# Designing a minibinder for a Mobiluncus mulieris YSIRK protein

The target is a YSIRK-family Gram-positive signal peptide protein from Mobiluncus mulieris, possibly a single domain of it.

Target sequence: MSIFRKFAAGVATIAVGAMMAGTAVAAGGSWDGEQRHYNVYSTYDEVVSSQFFMPPPRVDRFDMATSVYATVTAYDQSNEEQVRLCYTEPYGTKIVACTLYKEIDGFLPIQGIGNFQVVGPNAEQINGGIYNNVSAKGSFTIQHMFPKGPSRPLISDGGVDSLVVSY

Starting minibinder: GFKLKIEADEELLKDEIFREVVNYIILNAYLLLKAGYTSKEFLKEDIKDMVRKLASNYGIDIEFEEKEDELIIYFPDKDKELKVKIE

Predicted structure:
């Protein structure tokens, strides 16, 4: 497959960190991912659907991210949907920082760097609630929150979220 | 809703790469639960999808065995398994 096909789709797609896996690495390095929406089965209570982005093994935990850029799409026929981008430290088993939830109407770009807030009861007492120490070796999660649940299960939604991590 | 209990062979966790993979499986499986699954079968399918992508990212072979209340993730390279019990 050629680049292979210019699937990075050249300049026209303008994706941050486009060219993705293939060629000269910008800004010291990058990795990317694309994840289809998982189904949402609950219709009565707050639910959170997550899409997961794990770094390739070649990334070193000391490679600090200079950009974590997400392109988020809304679930089809959802309402009151809010999204955020979250970070887990390398080898971690819990989310430690997220951007604030923001309403989504179809499409939302999110830059994590500069916008990650510490998660937890003492967040404001830790660096004013701002999380700055983001490793490119961290894992990232895009969370879609439905405060009251969708009005029906969201099955076979073909939506896609994408992420580019530069370091 | 469902609860997960994840058990790994200790020998699997001695390998840095496999420990990294297991940690991601644990994190992501618990996050998947928050989507309000009503079927253990649907939950197992999405866990398998997540694990397949993770294994592909690492170049690691995996095999699955499903039971009604359990998903077993087998790593041929180590001849060891990770058990995901769904309660």
């Amino acid at each position: 497959m050629s680049i292979f096909r210019k699937f990075a789709a050249g300049v026209a797609t303008i994706a941050v960190g486009a060219m993705m896996a293939g060629t000269a690495v910008a800004a010291g390095g990058s990795w990317d991912g694309e994840q289809r929406h998982y189904n949402v089965y609950s219709t009565y209570d707050e639910v959170v659907s997550s899409q997961f982005f794990m770094p390739p093994p070649r990334v070193d935990r000391f490679d600090m991210a200079t950009s974590v850029y997400a392109t988020v799409t809304a679930y089809d026929q959802s309402n009151e949907e809010q999204v955020r981008l979250c970070y887990t430290e390398p080898y971690g088993t819990k989310i430690v920082a997220c951007t604030l939830y923001k309403e989504i109407d179809g499409f939302l770009p999110i830059q994590g760097i500069g916008n990650f807030q510490v998660v937890g009861p003492n967040a404001e007492q830790i660096n004013g609630g701002i999380y700055n120490n983001v490793s490119a070796k961290g894992s990232f999660t895009i969370q879609h929150m439905f405060p009251k649940g969708p009005s029906r299960p969201l099955i076979s939604d073909g939506g896609v979220d994408s992420l580019v991590v530069s370091y | 809703g469902f609860k997960l209990k994840i058990e790994a062979d200790e020998e699997l966790l001695k390998d840095e790469i496999f420990r990294e993979v297991v940690n991601y499986i644990i994190l992501n499986a618990y996050l998947l639960l928050k989507a309000g699954y009503t079927s253990k079968e649907f939950l197992k399918e999405d866990i398998k999808d997540m694990v397949r992508k993770l294994a592909s990212n690492y170049g690691i072979d995996i095999e699955f065995e499903e039971k009604e209340d359990e998903l077993i993730i087998y790593f041929p390279d180590k001849d060891k398994e990770l058990k995901v019990k769904i309660e």

Every structure and binding outcome here comes from prediction, and nothing has been measured.

## Helix 2 and the target's strands

How do K34G and T38K change binding? They boost predicted binding, and the pair becomes the working design. In helix 2, binder G34 gives up the lysine's contact with target V48 but keeps the backbone hydrogen bond to it. Binder K38, in the next loop, only grazes target Y41, as the threonine did. These contacts don't explain the gain.

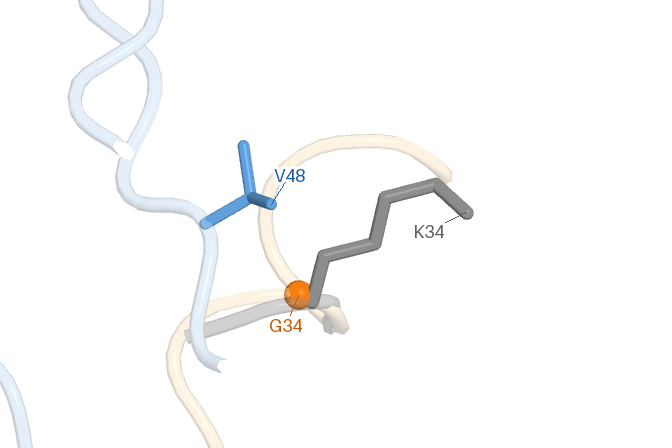
K34G beside target V48, with the old side chain in gray, the new one in orange and target residues in blue. Here and below, any dashes link polar atoms that lie close in one sampled model; the discussion ignores those that don't recur across predictions.

Do L31M and Y37I make the binder bind better? No, it is predicted to bind far worse. Binder L31 touches target F52 and I95, whereas methionine keeps only I95. The loop's I37 still meets target Y41, but binder D49 loses its hydrogen bond to target Y38. Poorer coverage of the hydrophobic F52 ring may contribute.

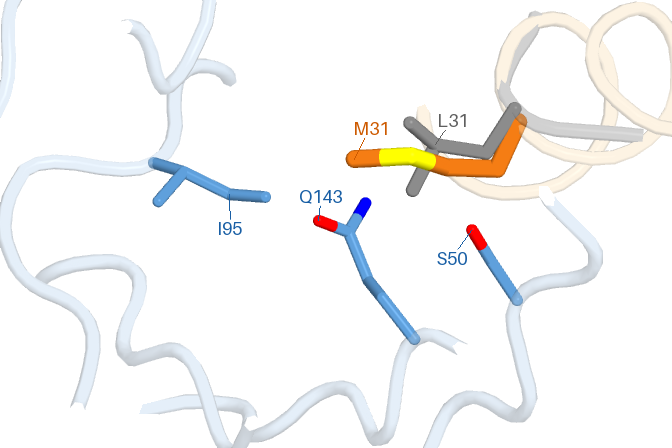
L31M near target S50, I95 and Q143, with the old binder overlaid on the new pose.

How do L27A and L32T alter recognition of the target? Modelled recognition worsens sharply. Binder L27 spans target T88, T93 and K94, while alanine reaches only T93. Binder L32 lies against target Y38 and F52, while threonine just brushes F52. Binder N23 and M50 lose contacts too, suggesting that these shorter side chains leave the interface underfilled.

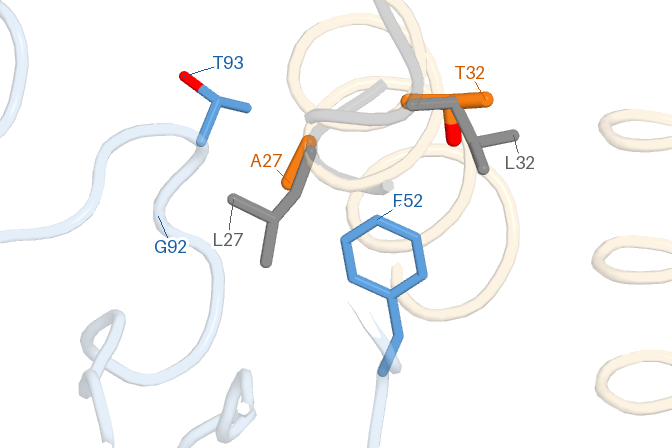
L27A and L32T near target F52, G92 and T93, with the old binder overlaid on the new pose.

Does the variant with L32I and A35G bind less well than the working design? Yes, it is predicted to bind less well. Binder I32 still touches target Y38 and F52, and G35 keeps the backbone hydrogen bonds to target Y41 and V48, but binder M50 leaves target F52. Both new residues favor helices less than the old ones, which might unsettle helix 2.

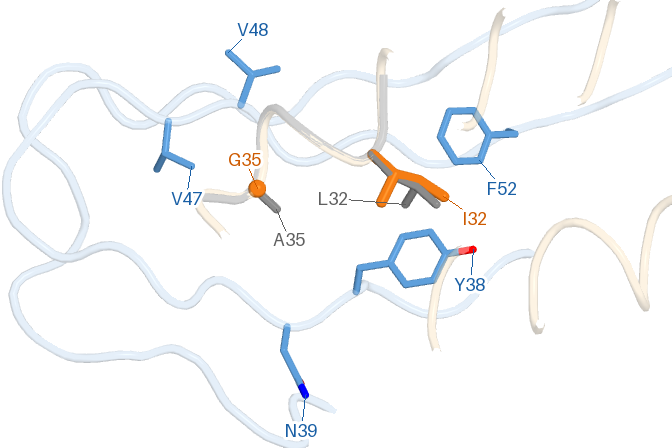
A35G and L32I among target Y38, N39, V47, V48 and F52.

What do L31I and K53F do to binding? They severely erode it in the prediction. Binder I31 retains target F52 and I95. In helix 3, F53 trades the lysine's hydrogen bond to target Q35 for contact with Q35 and M54. Hydrogen bonds from binder A35 to target Y41 and binder D49 to target Y38 also disappear. Either replacement could be responsible.

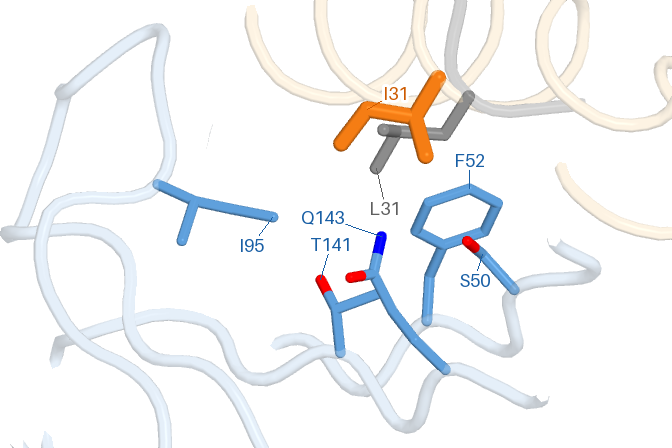
L31I among target S50, F52, I95, T141 and Q143.

Do L31Q and A35K improve binding? No, computed binding is far worse, and the binder cannot be placed reliably. The new contacts are therefore unknown. Glutamine brings a polar group where leucine met target F52 and I95, and lysine adds length and charge where alanine sat close to the target's backbone. Either could plausibly disrupt the fit.

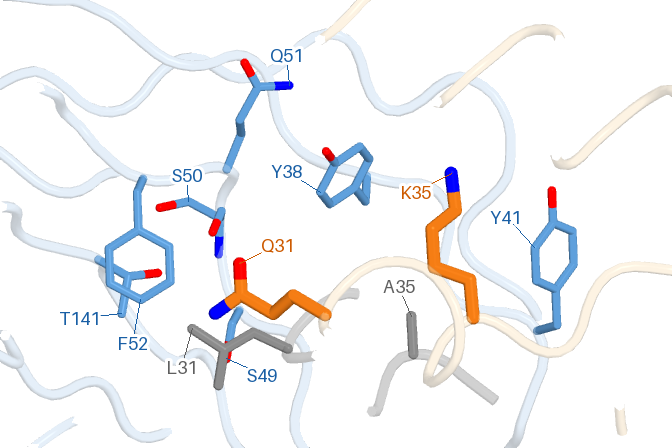
L31Q and A35K with target Y38, Y41, S49, S50, Q51, F52 and T141.

## Where helices 2 and 3 meet the target's loops

How do A35H and N57L affect recognition? Predicted recognition improves, and both join the working design. Binder H35 keeps the backbone bond to target Y41 and loses the one to V48. It also nestles against target Y38, S49 and S50 and hydrogen-bonds to the N39 and S50 backbones, as suits a polar ring. In helix 3, L57 exchanges a hydrogen bond to the target's P55 backbone for nonpolar contact with M54 and P56. Either change may supply the gain.

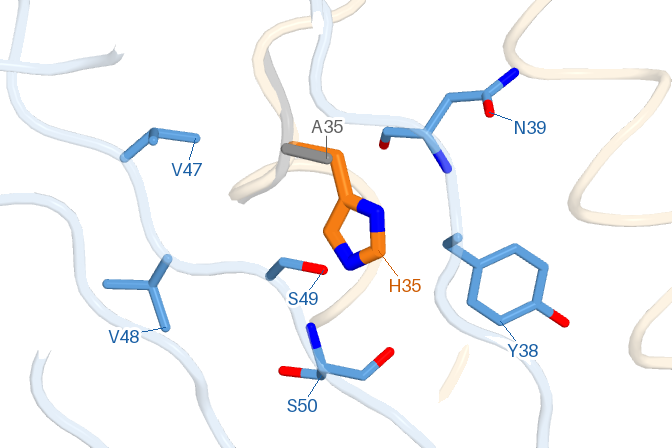
A35H among target Y38, N39, V47, V48, S49 and S50.

Does a variant carrying L32I, H35V and L57Y bind less well? Yes, far less well by prediction. Binder I32 loses target F52, and binder L31 loses both F52 and I95. V35 gains a backbone bond to target S42 but lacks histidine's bonds to N39 and S50. Y57 adds a hydrogen bond to the target's M54 backbone. Although binder Y24 and L27 now reach F52, the disturbed packing at positions 31 and 32 may outweigh these additions.

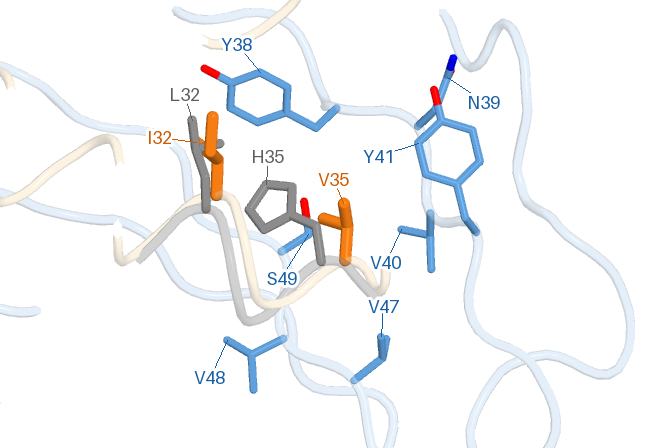
H35V and L32I with target Y38, N39, V40, Y41, V47, V48 and S49.

How do I26F and D49K change binding? They leave predicted binding about as it is, so the working design stands. In helix 2, F26 touches target T93 just as isoleucine did. In helix 3, K49 drops the aspartate's hydrogen bond to target Y38 and finds no lasting partner. That bond looks dispensable, so its loss alone is unlikely to explain the earlier declines.

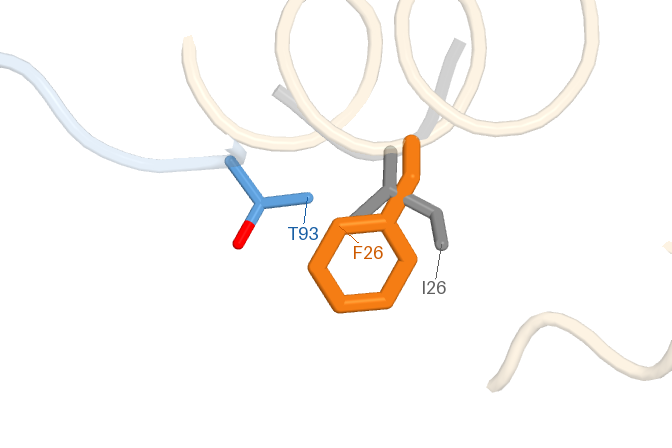
I26F beside target T93.

Do L32A, Y37F and F42L make binding stronger? No, it is expected to be far weaker. Binder A32 lets go of target Y38 and F52. F37 moves from target Y41 to Y38, and L42 in helix 3 scarcely reaches Y41. Contacts rearrange further along helix 2, where binder N23 loses target Y91 and T93. Reduced cover over the target's aromatic rings is a likely cause.

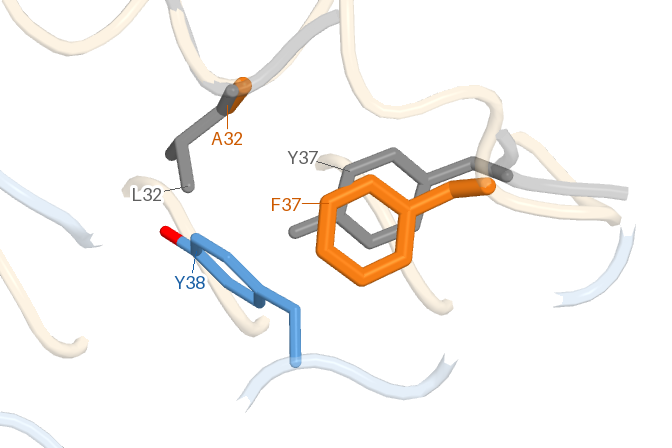
Y37F and L32A near target Y38, with the old binder overlaid on the new pose.

## From target Y91 across to Y38

How do I17N, E20F and L54S alter recognition? Recognition improves in the model, and all three enter the working design. Early in helix 2, binder E20 touched target Y91 and formed a salt bridge with K137. Phenylalanine gives up that bridge but contacts target M54, P55, P90, Y91 and K137, a largely nonpolar patch suited to an aromatic ring. Binder E16 and R19 also reach Y91, and binder V21 reaches M54.

Binder position 17 has no stable contact before or after, and S54 touches target M54 as leucine did. F20 is thus the likeliest contributor, though it is never tested alone.

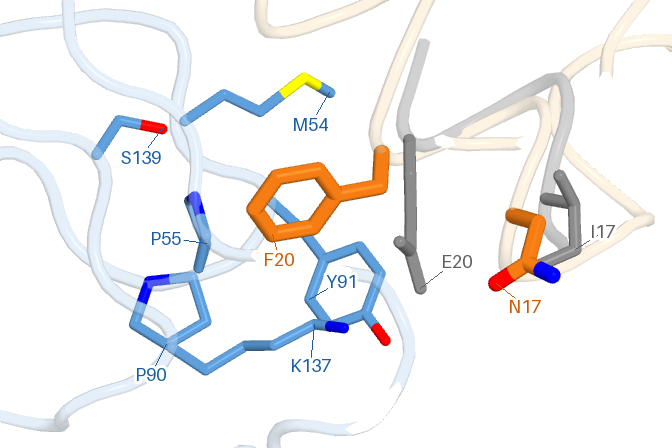
E20F and I17N with target M54, P55, P90, Y91, K137 and S139.

Does the variant with V21I, Y37F and D46V bind less well? Yes, predicted binding falls steeply. Binder I21, F37 and V46 keep their respective target partners, M54, Y41 and Y38, but the whole pose shifts. Binder F20 loses target P90, and binder Y24 moves its hydrogen bond from the target's F53 backbone to that of F52. The contacts don't reveal which replacement drives the movement.

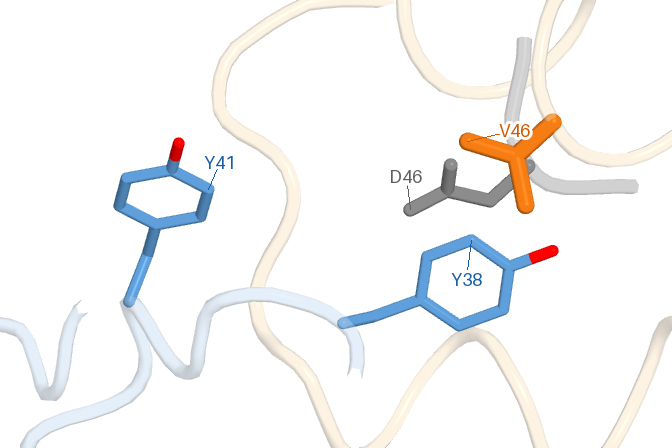
D46V beside target Y38 and Y41.

## Around target Y41, P56 and T93

What do H35I and L57G do to binding? They leave computed binding roughly unchanged, and neither is kept. Binder I35 loses histidine's hydrogen bonds to target N39 and S50, but lies against Y41 and S49 and makes backbone bonds with Y41 and S42. G57 only skims target M54 and P57. Neither histidine nor leucine appears indispensable in this design.

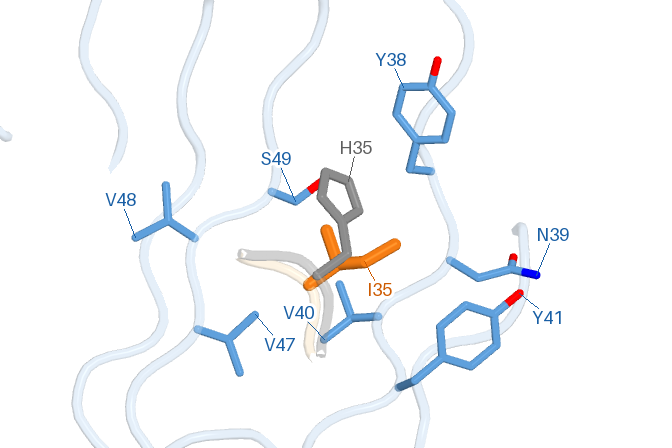
H35I among target Y38, N39, V40, Y41, V47, V48 and S49.

Do Y37H and L57K make the binder bind better? No, predicted binding stays about the same, and the working design holds. Binder H37 takes over the tyrosine's contact with target Y41. K57 preserves contact with target M54 and P56, presumably through its hydrocarbon stem, and adds a hydrogen bond to the M54 backbone. Binder H35 meanwhile loses its bond to target N39.

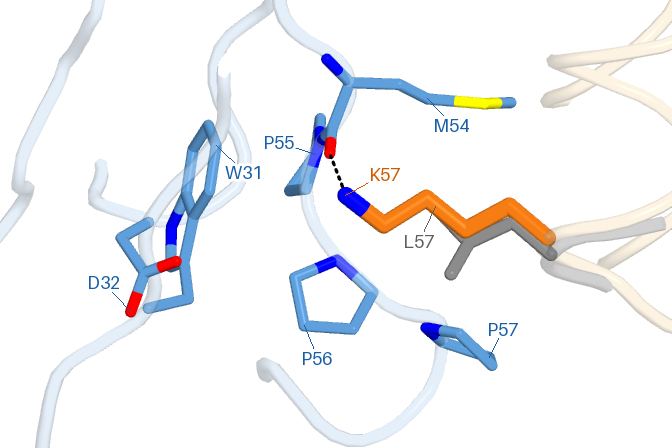
L57K with target W31, D32, M54, P55, P56 and P57.

How do L27K and N28L alter recognition? Modelled recognition is essentially unchanged, so they are not carried forward. Binder K27 loses target K94 but still touches T88 and T93, and hydrogen-bonds to T88, S139 and T141. L28 meets target F52 as asparagine did. These hydroxyl-rich surroundings seem to accept a long side chain with a polar tip.

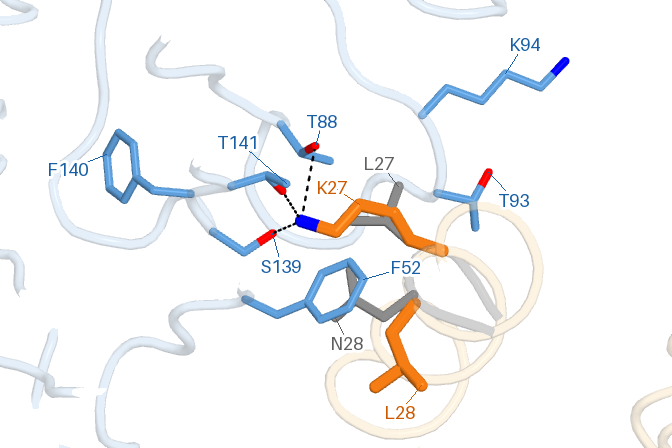
L27K and N28L among target F52, T88, T93, K94, S139, F140 and T141.

## The interface as a whole

The best design carries I17N, E20F, K34G, A35H, T38K, L54S and N57L. It is predicted to bind far better than the start, with a confidently modelled interface.

Final minibinder: GFKLKIEADEELLKDENFRFVVNYIILNAYLLLGHGYKSKEFLKEDIKDMVRKSASLYGIDIEFEEKEDELIIYFPDKDKELKVKIE

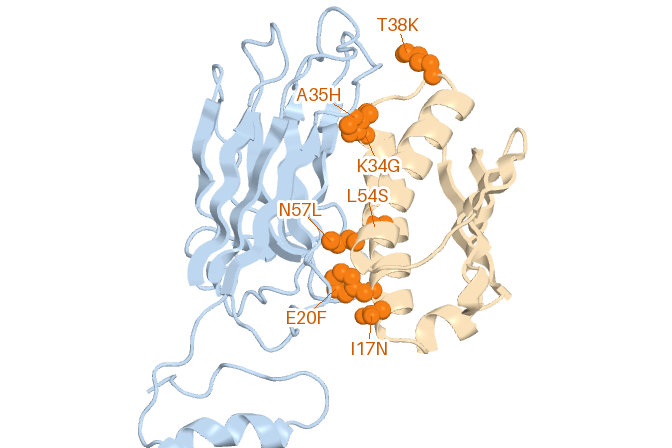
The final complex, with the target in pale blue, the binder in pale orange and side chains that differ from the start as orange spheres.

The predictions favor a helix 2 that covers the target's nonpolar patches: binder F20 against target M54, P55, P90 and Y91, and leucines at binder 31 and 32 against target F52, I95 and Y38. Every variant replacing either leucine fares worse, even with isoleucine, though always alongside other replacements.

Binder position 27 appears to need length, from leucine or lysine, to reach target T88. Position 35 accommodates histidine or isoleucine while keeping its backbone bond to target Y41. Position 37 suits a polar ring, tyrosine or histidine, since variants with phenylalanine or isoleucine there all decline. Positions 26, 49 and 57 look more permissive.

Above all, the predictions argue against shrinking binder residues 27 and 32, or trading the packing around target F52 for hydrogen bonds elsewhere.